# An antibody Fv against a HicA toxin, one swap at a time

The starting design was a 223-residue antibody Fv that sat across a helix and neighboring strands of its target, a HicA family addiction module toxin from Cyanophyceae. All structures here were computed rather than measured, so every effect on binding is a prediction.

Target: MPKLPRISGSEAVKALGRMGFYLDRQTGSHAVLKKPLVNESEEPCGEVVCVVPLHRELKTGTLAGVLKQAQVNPEEFISNL

Starting design: VH: QVQLQESGPGLVKPSETLSLTCTVSGFSVGIYFSHWVRQAPGKGLEWLGVISPNGNTYYNTPFTSRLTISVDTSKNQFSLKLSSVTAADTAVYYCARTTGQYFDHWGQGTLVTVSS VL: EIVLTQSPDFQSVTPKEKVTITCRASQSEKVFIHWYQQKPDQSPKLLIKHDSTLVSGIPSRFSGSGSGTDFTLTINSLEAEDAATYYCQQNYKHTYTFGQGTKLEIK

The predicted pose of the binder on its target:
């Protein structure tokens, strides 16, 4: 796990958006993001869901948890900031 | 090559149901979000609704009582039914797709005129 | 519901001028603005995604910027072929919204 920056929830949502996640819903202080998954035959095979707290600054452990839930490579995420 | 093509009647009588089909090729309709967007003559783009890959539908508020969007994955098609039409529903109708964010491919559009 | 208001509604422009079109969202949400070009009798064409990312194949004279509620599309040196109507778009919680459009004509 590379060293994660201290970023806002909004910045995390934007970065995940560049990686194909869309905003499914917002429950006040949290954004629920989803990304459709396809297999090697380009057929639908489910979706990934992650929940991003919309804090002004995410603790790095919180961001690490979001990236694990999103099944996102942390280096690729950082390149989308 | 990704293509979307609208088909259906170009003339519909008032109070009847407008029915259109979008035939897609170059991708599976079940992978993307499938949308209908319309444009009245000389007017802007108006989003009507979408069906998601998992079958959920979301409609623009003014159309929730009249609009049905459905998908047929075996034919690689999705469709629009808009009931109780009036002259205000005269427009070019587009089918289009997204991955949940932006419209990357559009059909060529089909003019539907609502007239007696 | 988020409303997108574009400005201006119409602009008559000279080739090689820099043109700026604005899009203002009624609420500051955690979403992106995307921009489309529509020429007469044609389908819309995606130009800019995610506020500022130029789509592959689109000329570099097009650019997008903005944040919060205020976004702009810039054509840095207008070409005659850029005469068209331009729309901004966003989605929020599965609802999609277009601005009312900005029509550019060549003087």
């Amino acid at each position: 796990m590379p060293k994660l920056p201290r970023i806002s929830g909004s910045e995390a949502v934007k970065a995940l958006g560049r990686m194909g996640f869309y905003l499914d819903r917002q429950t006040g202080s949290h954004a629920v993001l989803k990304k459709p998954l396809v297999n090697e035959s380009e057929e639908p095979c489910g979706e990934v869901v992650c929940v991003v707290p919309l804090h002004r600054e995410l603790k790095t452990g919180t961001l690490a948890g979001v990236l694990k839930q999103a099944q996102v490579n942390p280096e690729e995420f950082i390149s989308n900031l | 090559q990704v293509q979307l093509q609208e088909s259906g009647p170009g003339l519909v009588k008032p109070s009847e149901t407008l029915s259109l089909t979008c035939t897609v090729s170059g991708f599976s309709v079940g992978i993307y979000f499938s949308h209908w967007v319309r444009q009245a003559p000389g007017k802007g783009l108006e989003w009507l609704g979408v069906i998601s890959p998992n079958g959920n539908t979301y409609y623009n508020t003014p159309f929730t009582s009249r609009l049905t969007i459905s998908v047929d994955t075996s034919k690689n098609q999705f469709s629009l039914k808009l009931s109780s039409v009036t002259a205000a529903d005269t427009a070019v109708y587009y089918c289009a797709r997204t991955t949940g964010q932006y419209f990357d491919h559009w059909g060529q559009g089909t003019l539907v005129t609502v007239s007696s | 519901e988020i409303v997108l208001t574009q400005s201006p509604d119409f602009q008559s422009v000279t080739p090689k001028e820099k043109v700026t079109i604005t899009c203002r969202a009624s609420q500051s949400e955690k979403v992106f603005i995307h921009w489309y070009q529509q020429k007469p009798d044609q389908s819309p064409k995606l130009l800019i995604k995610h506020d500022s990312t130029l789509v592959s194949g689109i000329p570099s004279r097009f650019s997008g910027s903005g944040s919060g509620t205020d976004f702009t599309l810039t054509i840095n040196s207008l070409e005659a072929e850029d005469a068209a109507t331009y729309y901004c778009q966003q989605n929020y919680k599965h609802t999609y919204t277009f601005g009312q459009g900005t029509k550019l004509e060549i003087k």

Binder residues carry H: for the heavy chain or L: for the light chain, and target residues have no prefix. Numbering runs sequentially along each chain rather than following an antibody scheme.

The light chain covered the helix, with L:F32 lying against K14, G17 and R18, and both L:D51 and the backbone of L:V31 engaging K14. Nearby, L:K30 rested on S10 and L54, while CDR-L3 followed the strand from Y22 to Q26. From the heavy chain, H:Q101 hydrogen bonded to the target's backbone, H:F33 met Y22, and H:I31 leaned on V38, E42, E43 and P44.

Each trial made one swap in the parent, meaning the best design up to that point.

## The helix face and the adjoining loop

In the first trial, variant L:F32V was predicted to be a compromised binder. The phenylalanine in CDR-L1 had spread its ring over K14, G17 and R18, where the glycine's lack of a side chain lets a flat group approach the helix. The valine variant could not be placed reliably on the target, perhaps because a short, branched side chain cannot cover that patch.

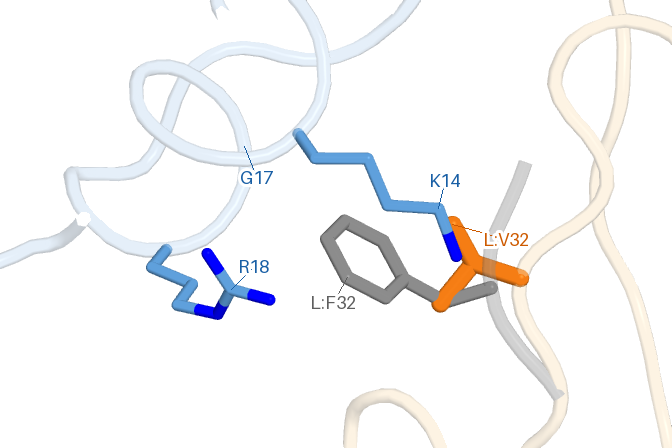
L:F32V overlaid on the parent's pose near K14, G17 and R18, with the old side chain in gray, the new one in orange and target residues in blue. Only one of the repeated predictions is pictured each time, with dashes for its possible hydrogen bonds; the discussion ignores those that don't recur across predictions.

As a result of H:Q101L, predicted affinity decreased. This CDR-H3 glutamine had hydrogen bonded to the backbone of G17 and F21, where the helix gives way to a loop. Leucine is similar in size but its side chain cannot form hydrogen bonds, which may be why no convincing complex emerged.

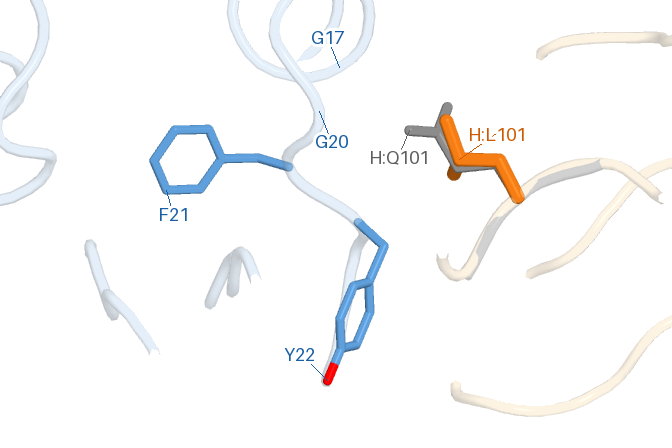
H:Q101L overlaid on the parent's pose, with G17, G20, F21 and Y22.

Incorporating L:D51N was expected to reduce affinity. The aspartate in CDR-L2 had formed a salt bridge with K14, and with asparagine the binding position became uncertain. Since this swap keeps nearly the same shape while removing the negative charge, the charge itself probably mattered.

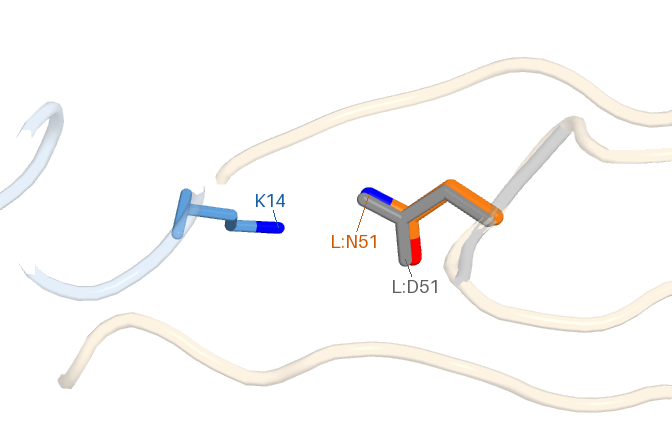
L:D51N beside K14, shown in the parent's pose.

When H:G100M was modeled, the complex was destabilized. The CDR-H3 glycine had only grazed Y22, and the methionine variant found no dependable fit. A glycine can matter even with so little contact, because it takes up minimal room and permits backbone angles that other residues resist.

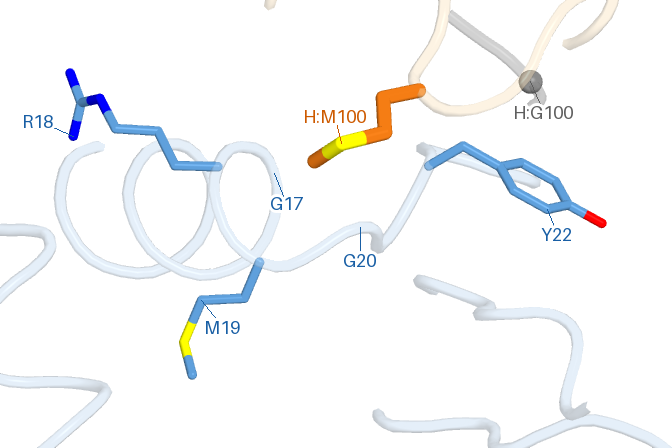
H:G100M laid onto the parent's pose among G17, R18, M19, G20 and Y22.

H:G100E likely made a poorer binder than the parent. It put a negatively charged side chain where glycine had brushed Y22, and the placement of the Fv was in doubt. A polar group was evidently no remedy for whatever had hindered methionine.

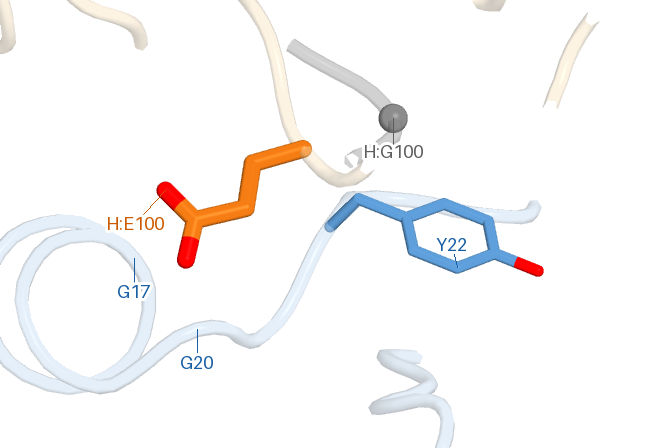
H:G100E with G17, G20 and Y22.

Variant H:G100W behaved as a weaker binder in the modeling. Tryptophan might in principle have stacked against Y22, but no trustworthy arrangement replaced glycine's light touch. With flexible, charged and aromatic side chains all losing, the simplest inference was that this position needed glycine's small size or its backbone freedom.

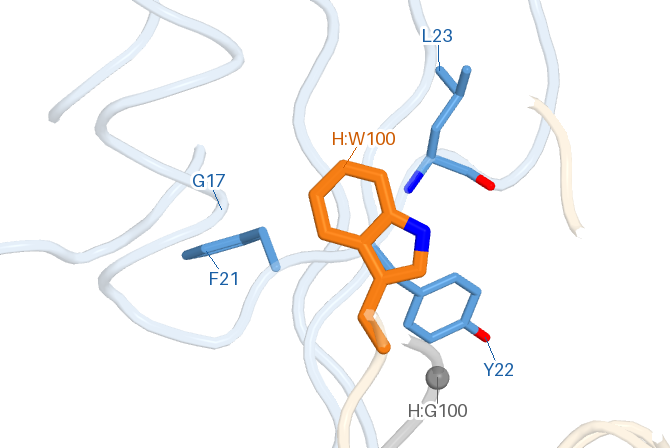
H:G100W with G17, F21, Y22 and L23.

With L:F32E, computed affinity fell. Glutamate might seem a natural partner for the positive K14 and R18, yet the variant had no well-defined binding position. Taken with the valine result, this suggested that the patch preferred a broad ring against the hydrocarbon stems of those side chains.

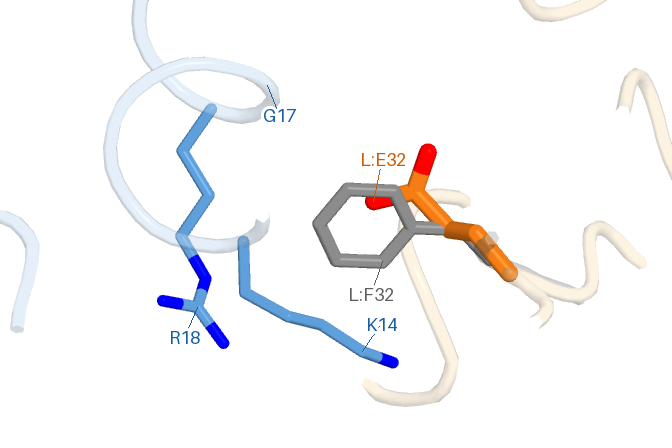
L:F32E in the parent's pose, facing K14, G17 and R18.

## CDR-L3 along the strand

Incorporating L:H94Y was predicted to lower affinity. Histidine had nestled against Y22 and D24 and hydrogen bonded to D24, whereas the tyrosine variant could not be positioned with confidence. Tyrosine is also aromatic and polar, but its hydroxyl lies farther from the backbone, plausibly too far out to preserve that bond.

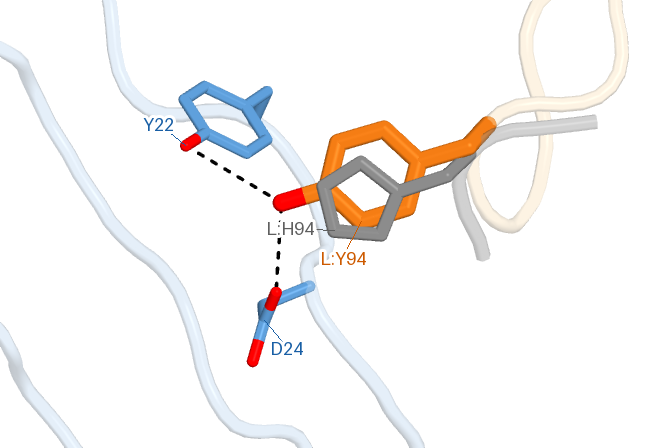
L:H94Y next to Y22 and D24.

Modeling L:Y92Q gave a less stable complex. The tyrosine had done two jobs, pressing against L23 and hydrogen bonding to Q26. Glutamine can form hydrogen bonds but offers much less nonpolar surface to a leucine, a possible reason why its variant had no clear fit. The starting design remained the parent.

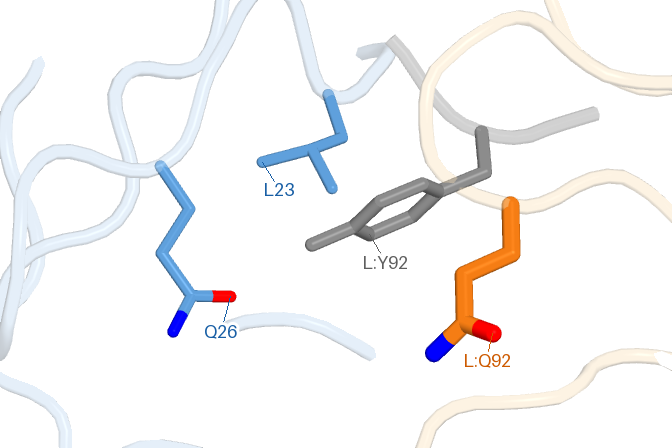
L:Y92Q next to L23 and Q26.

## CDR-L1 beside K14

L:V31S likely made a better binder than the parent, and the swap was carried forward. Valine and serine both hydrogen bonded to K14 through their backbone, so the contacts did not explain the gain. A small polar side chain may simply have suited this spot near a charged lysine better than a branched, greasy one.

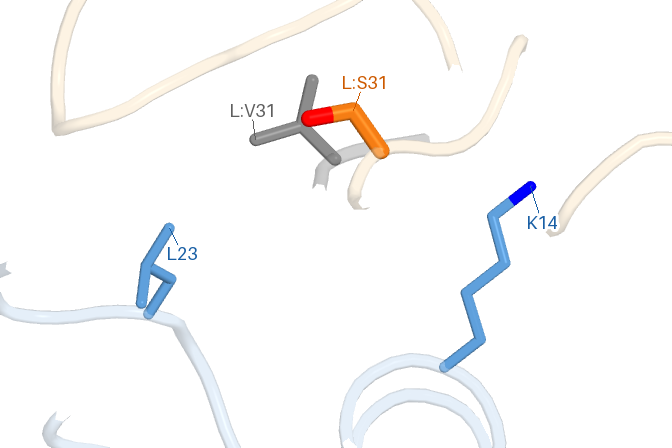
L:V31S with K14 and L23.

Variant L:E29Y was computed to bind less well than this new parent. The glutamate had made only glancing contact with S10 and K14, yet tyrosine left the complex poorly defined. Charges attract without touching, so the loss of a negative charge near K14 could have contributed, as could the ring's bulk.

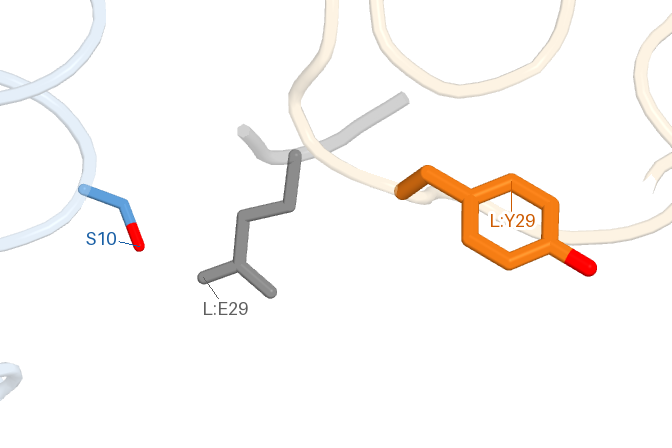
L:E29Y near S10, overlaid on the parent's pose.

## The heavy chain around Y22 and P44

As a result of H:T99A, predicted affinity increased, and this variant, which also carried L:V31S, became the parent. Both threonine and alanine only skimmed Y22, and elsewhere L:K93 lost its packing against Q26. Neither observation accounted for the improvement, though a smaller side chain may have let CDR-H3 settle more comfortably.

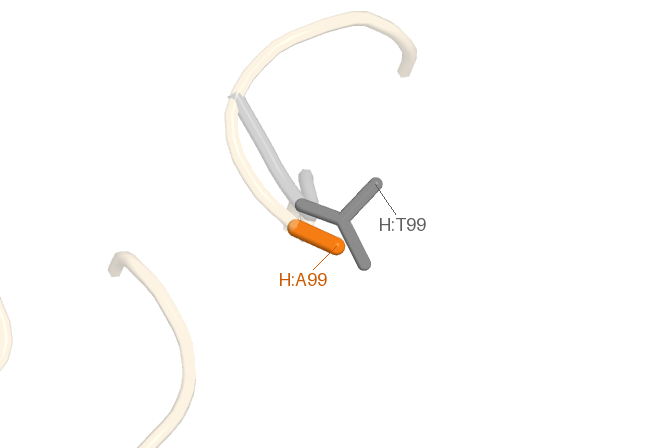
H:T99A, with no target residue close enough to be drawn.

Incorporating H:S28T was expected to weaken binding. The CDR-H1 serine had sat at the rim of the interface, just reaching P44, and threonine lightly touched both E42 and P44. The added methyl group brought no substantial packing, and these faint contacts left the decline unexplained.

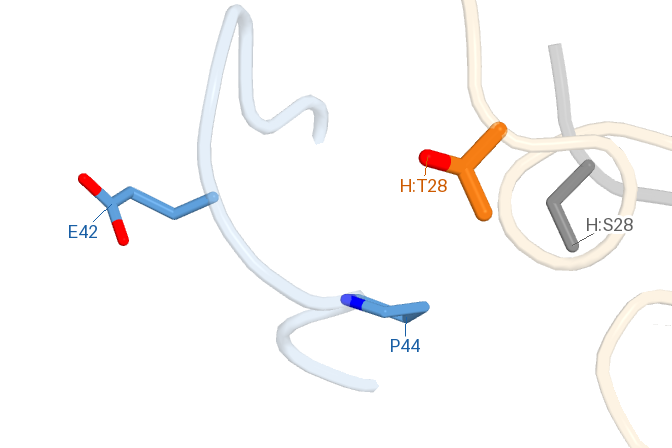
H:S28T beside E42 and P44.

When H:F33W was modeled, the complex was severely destabilized. Phenylalanine had rested against Y22, and with tryptophan there was no reliable bound arrangement. Aromatic character alone was apparently not enough, and the larger double ring may have overfilled the space beside the target's tyrosine.

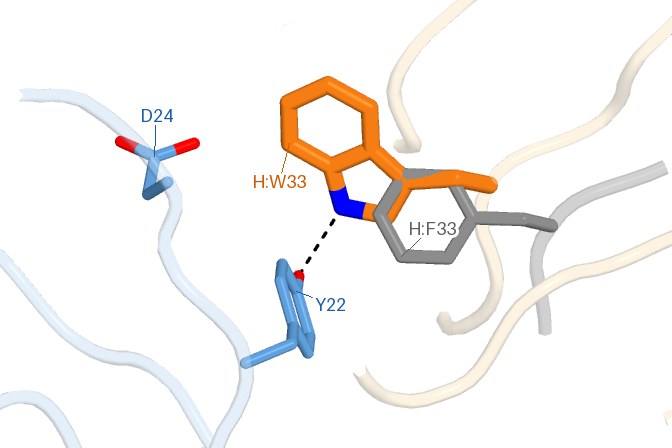
H:F33W beside Y22 and D24.

H:Y32M likely produced a far poorer binder than the parent. The tyrosine had no consistent contact with the target, so lost contacts could not explain why the variant lacked a clear fit. It did sit between H:I31 and H:F33, which both touched the target, and its ring may have braced CDR-H1 to hold them in place.

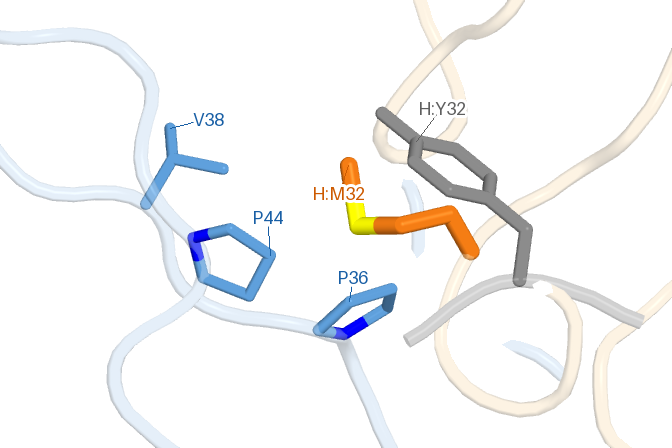
H:Y32M with P36, V38 and P44.

## CDR-L1 near S10

Variant L:E29Y, this time made in the parent carrying H:T99A, was predicted to be a badly compromised binder. Once more, glutamate's marginal contact with S10 and K14 gave way to a complex of uncertain geometry. Losing in both backgrounds strengthened the case that this peripheral position preferred glutamate to a large neutral ring.

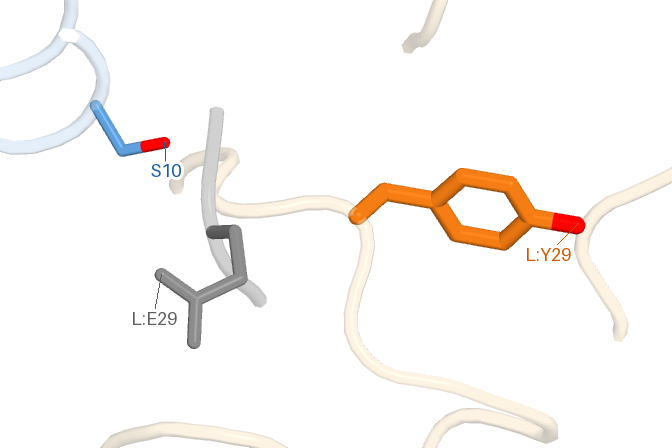
L:E29Y near S10, laid onto the pose of the parent carrying H:T99A.

As a result of L:K30L, predicted affinity rose sharply, and the swap was kept. In the parent at this stage, lysine lay against V13 and L54. Leucine held those contacts and added S10 and L23, while elsewhere L:K93 gained packing against R25 relative to that parent. V13, L23 and L54 form a nonpolar patch where helix, strand and loop meet, and a branched hydrocarbon probably filled it better than a slender chain whose charged tip needs water.

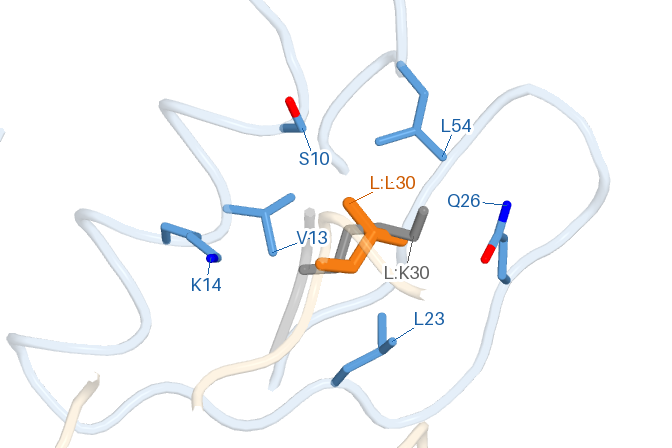
L:K30L among S10, V13, K14, L23, Q26 and L54.

## The interface as a whole

The best design combined L:V31S, H:T99A and L:K30L. It was predicted to bind far better than the start, and its interface was modeled with confidence.

Final design: VH: QVQLQESGPGLVKPSETLSLTCTVSGFSVGIYFSHWVRQAPGKGLEWLGVISPNGNTYYNTPFTSRLTISVDTSKNQFSLKLSSVTAADTAVYYCARTAGQYFDHWGQGTLVTVSS VL: EIVLTQSPDFQSVTPKEKVTITCRASQSELSFIHWYQQKPDQSPKLLIKHDSTLVSGIPSRFSGSGSGTDFTLTINSLEAEDAATYYCQQNYKHTYTFGQGTKLEIK

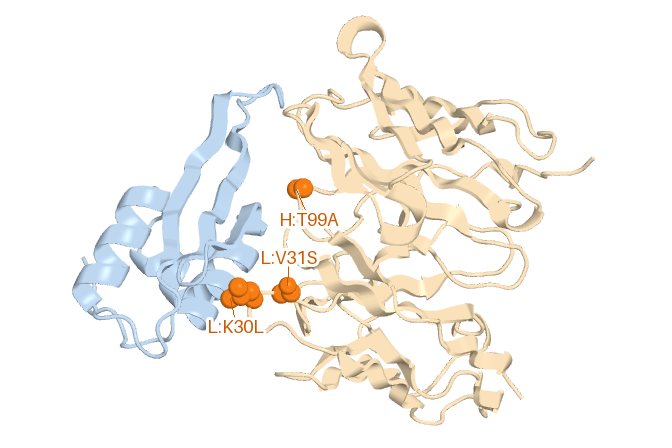
The whole final complex, with the target in pale blue, the binder in pale orange and the side chains that differ from the start as orange spheres.

Around the helix, the predictions favored a branched nonpolar side chain, L:L30, against V13, L23 and L54, and a flat ring, L:F32, across K14, G17 and R18. They also favored a negative charge, L:D51, paired with K14, and a hydrogen bonding side chain, H:Q101, reaching the backbone of G17 and F21. Along the strand, they preferred rings of particular sizes and polarity: H:F33 on Y22, L:H94 bonding to D24, and L:Y92 spanning L23 and Q26. H:I31, L:H50 and L:K93 also packed against the target in the final model, but were never varied.

Beside these main contacts, the predictions favored the smaller of the residues compared, namely L:S31, H:S28, H:A99 and H:G100. They argued against adding bulk at H:G100 or H:F33, giving up the ring at L:F32 or L:Y92, and disturbing the polar pairings. They also favored keeping L:E29 and H:Y32, which made little or no contact with the target and yet were costly to replace.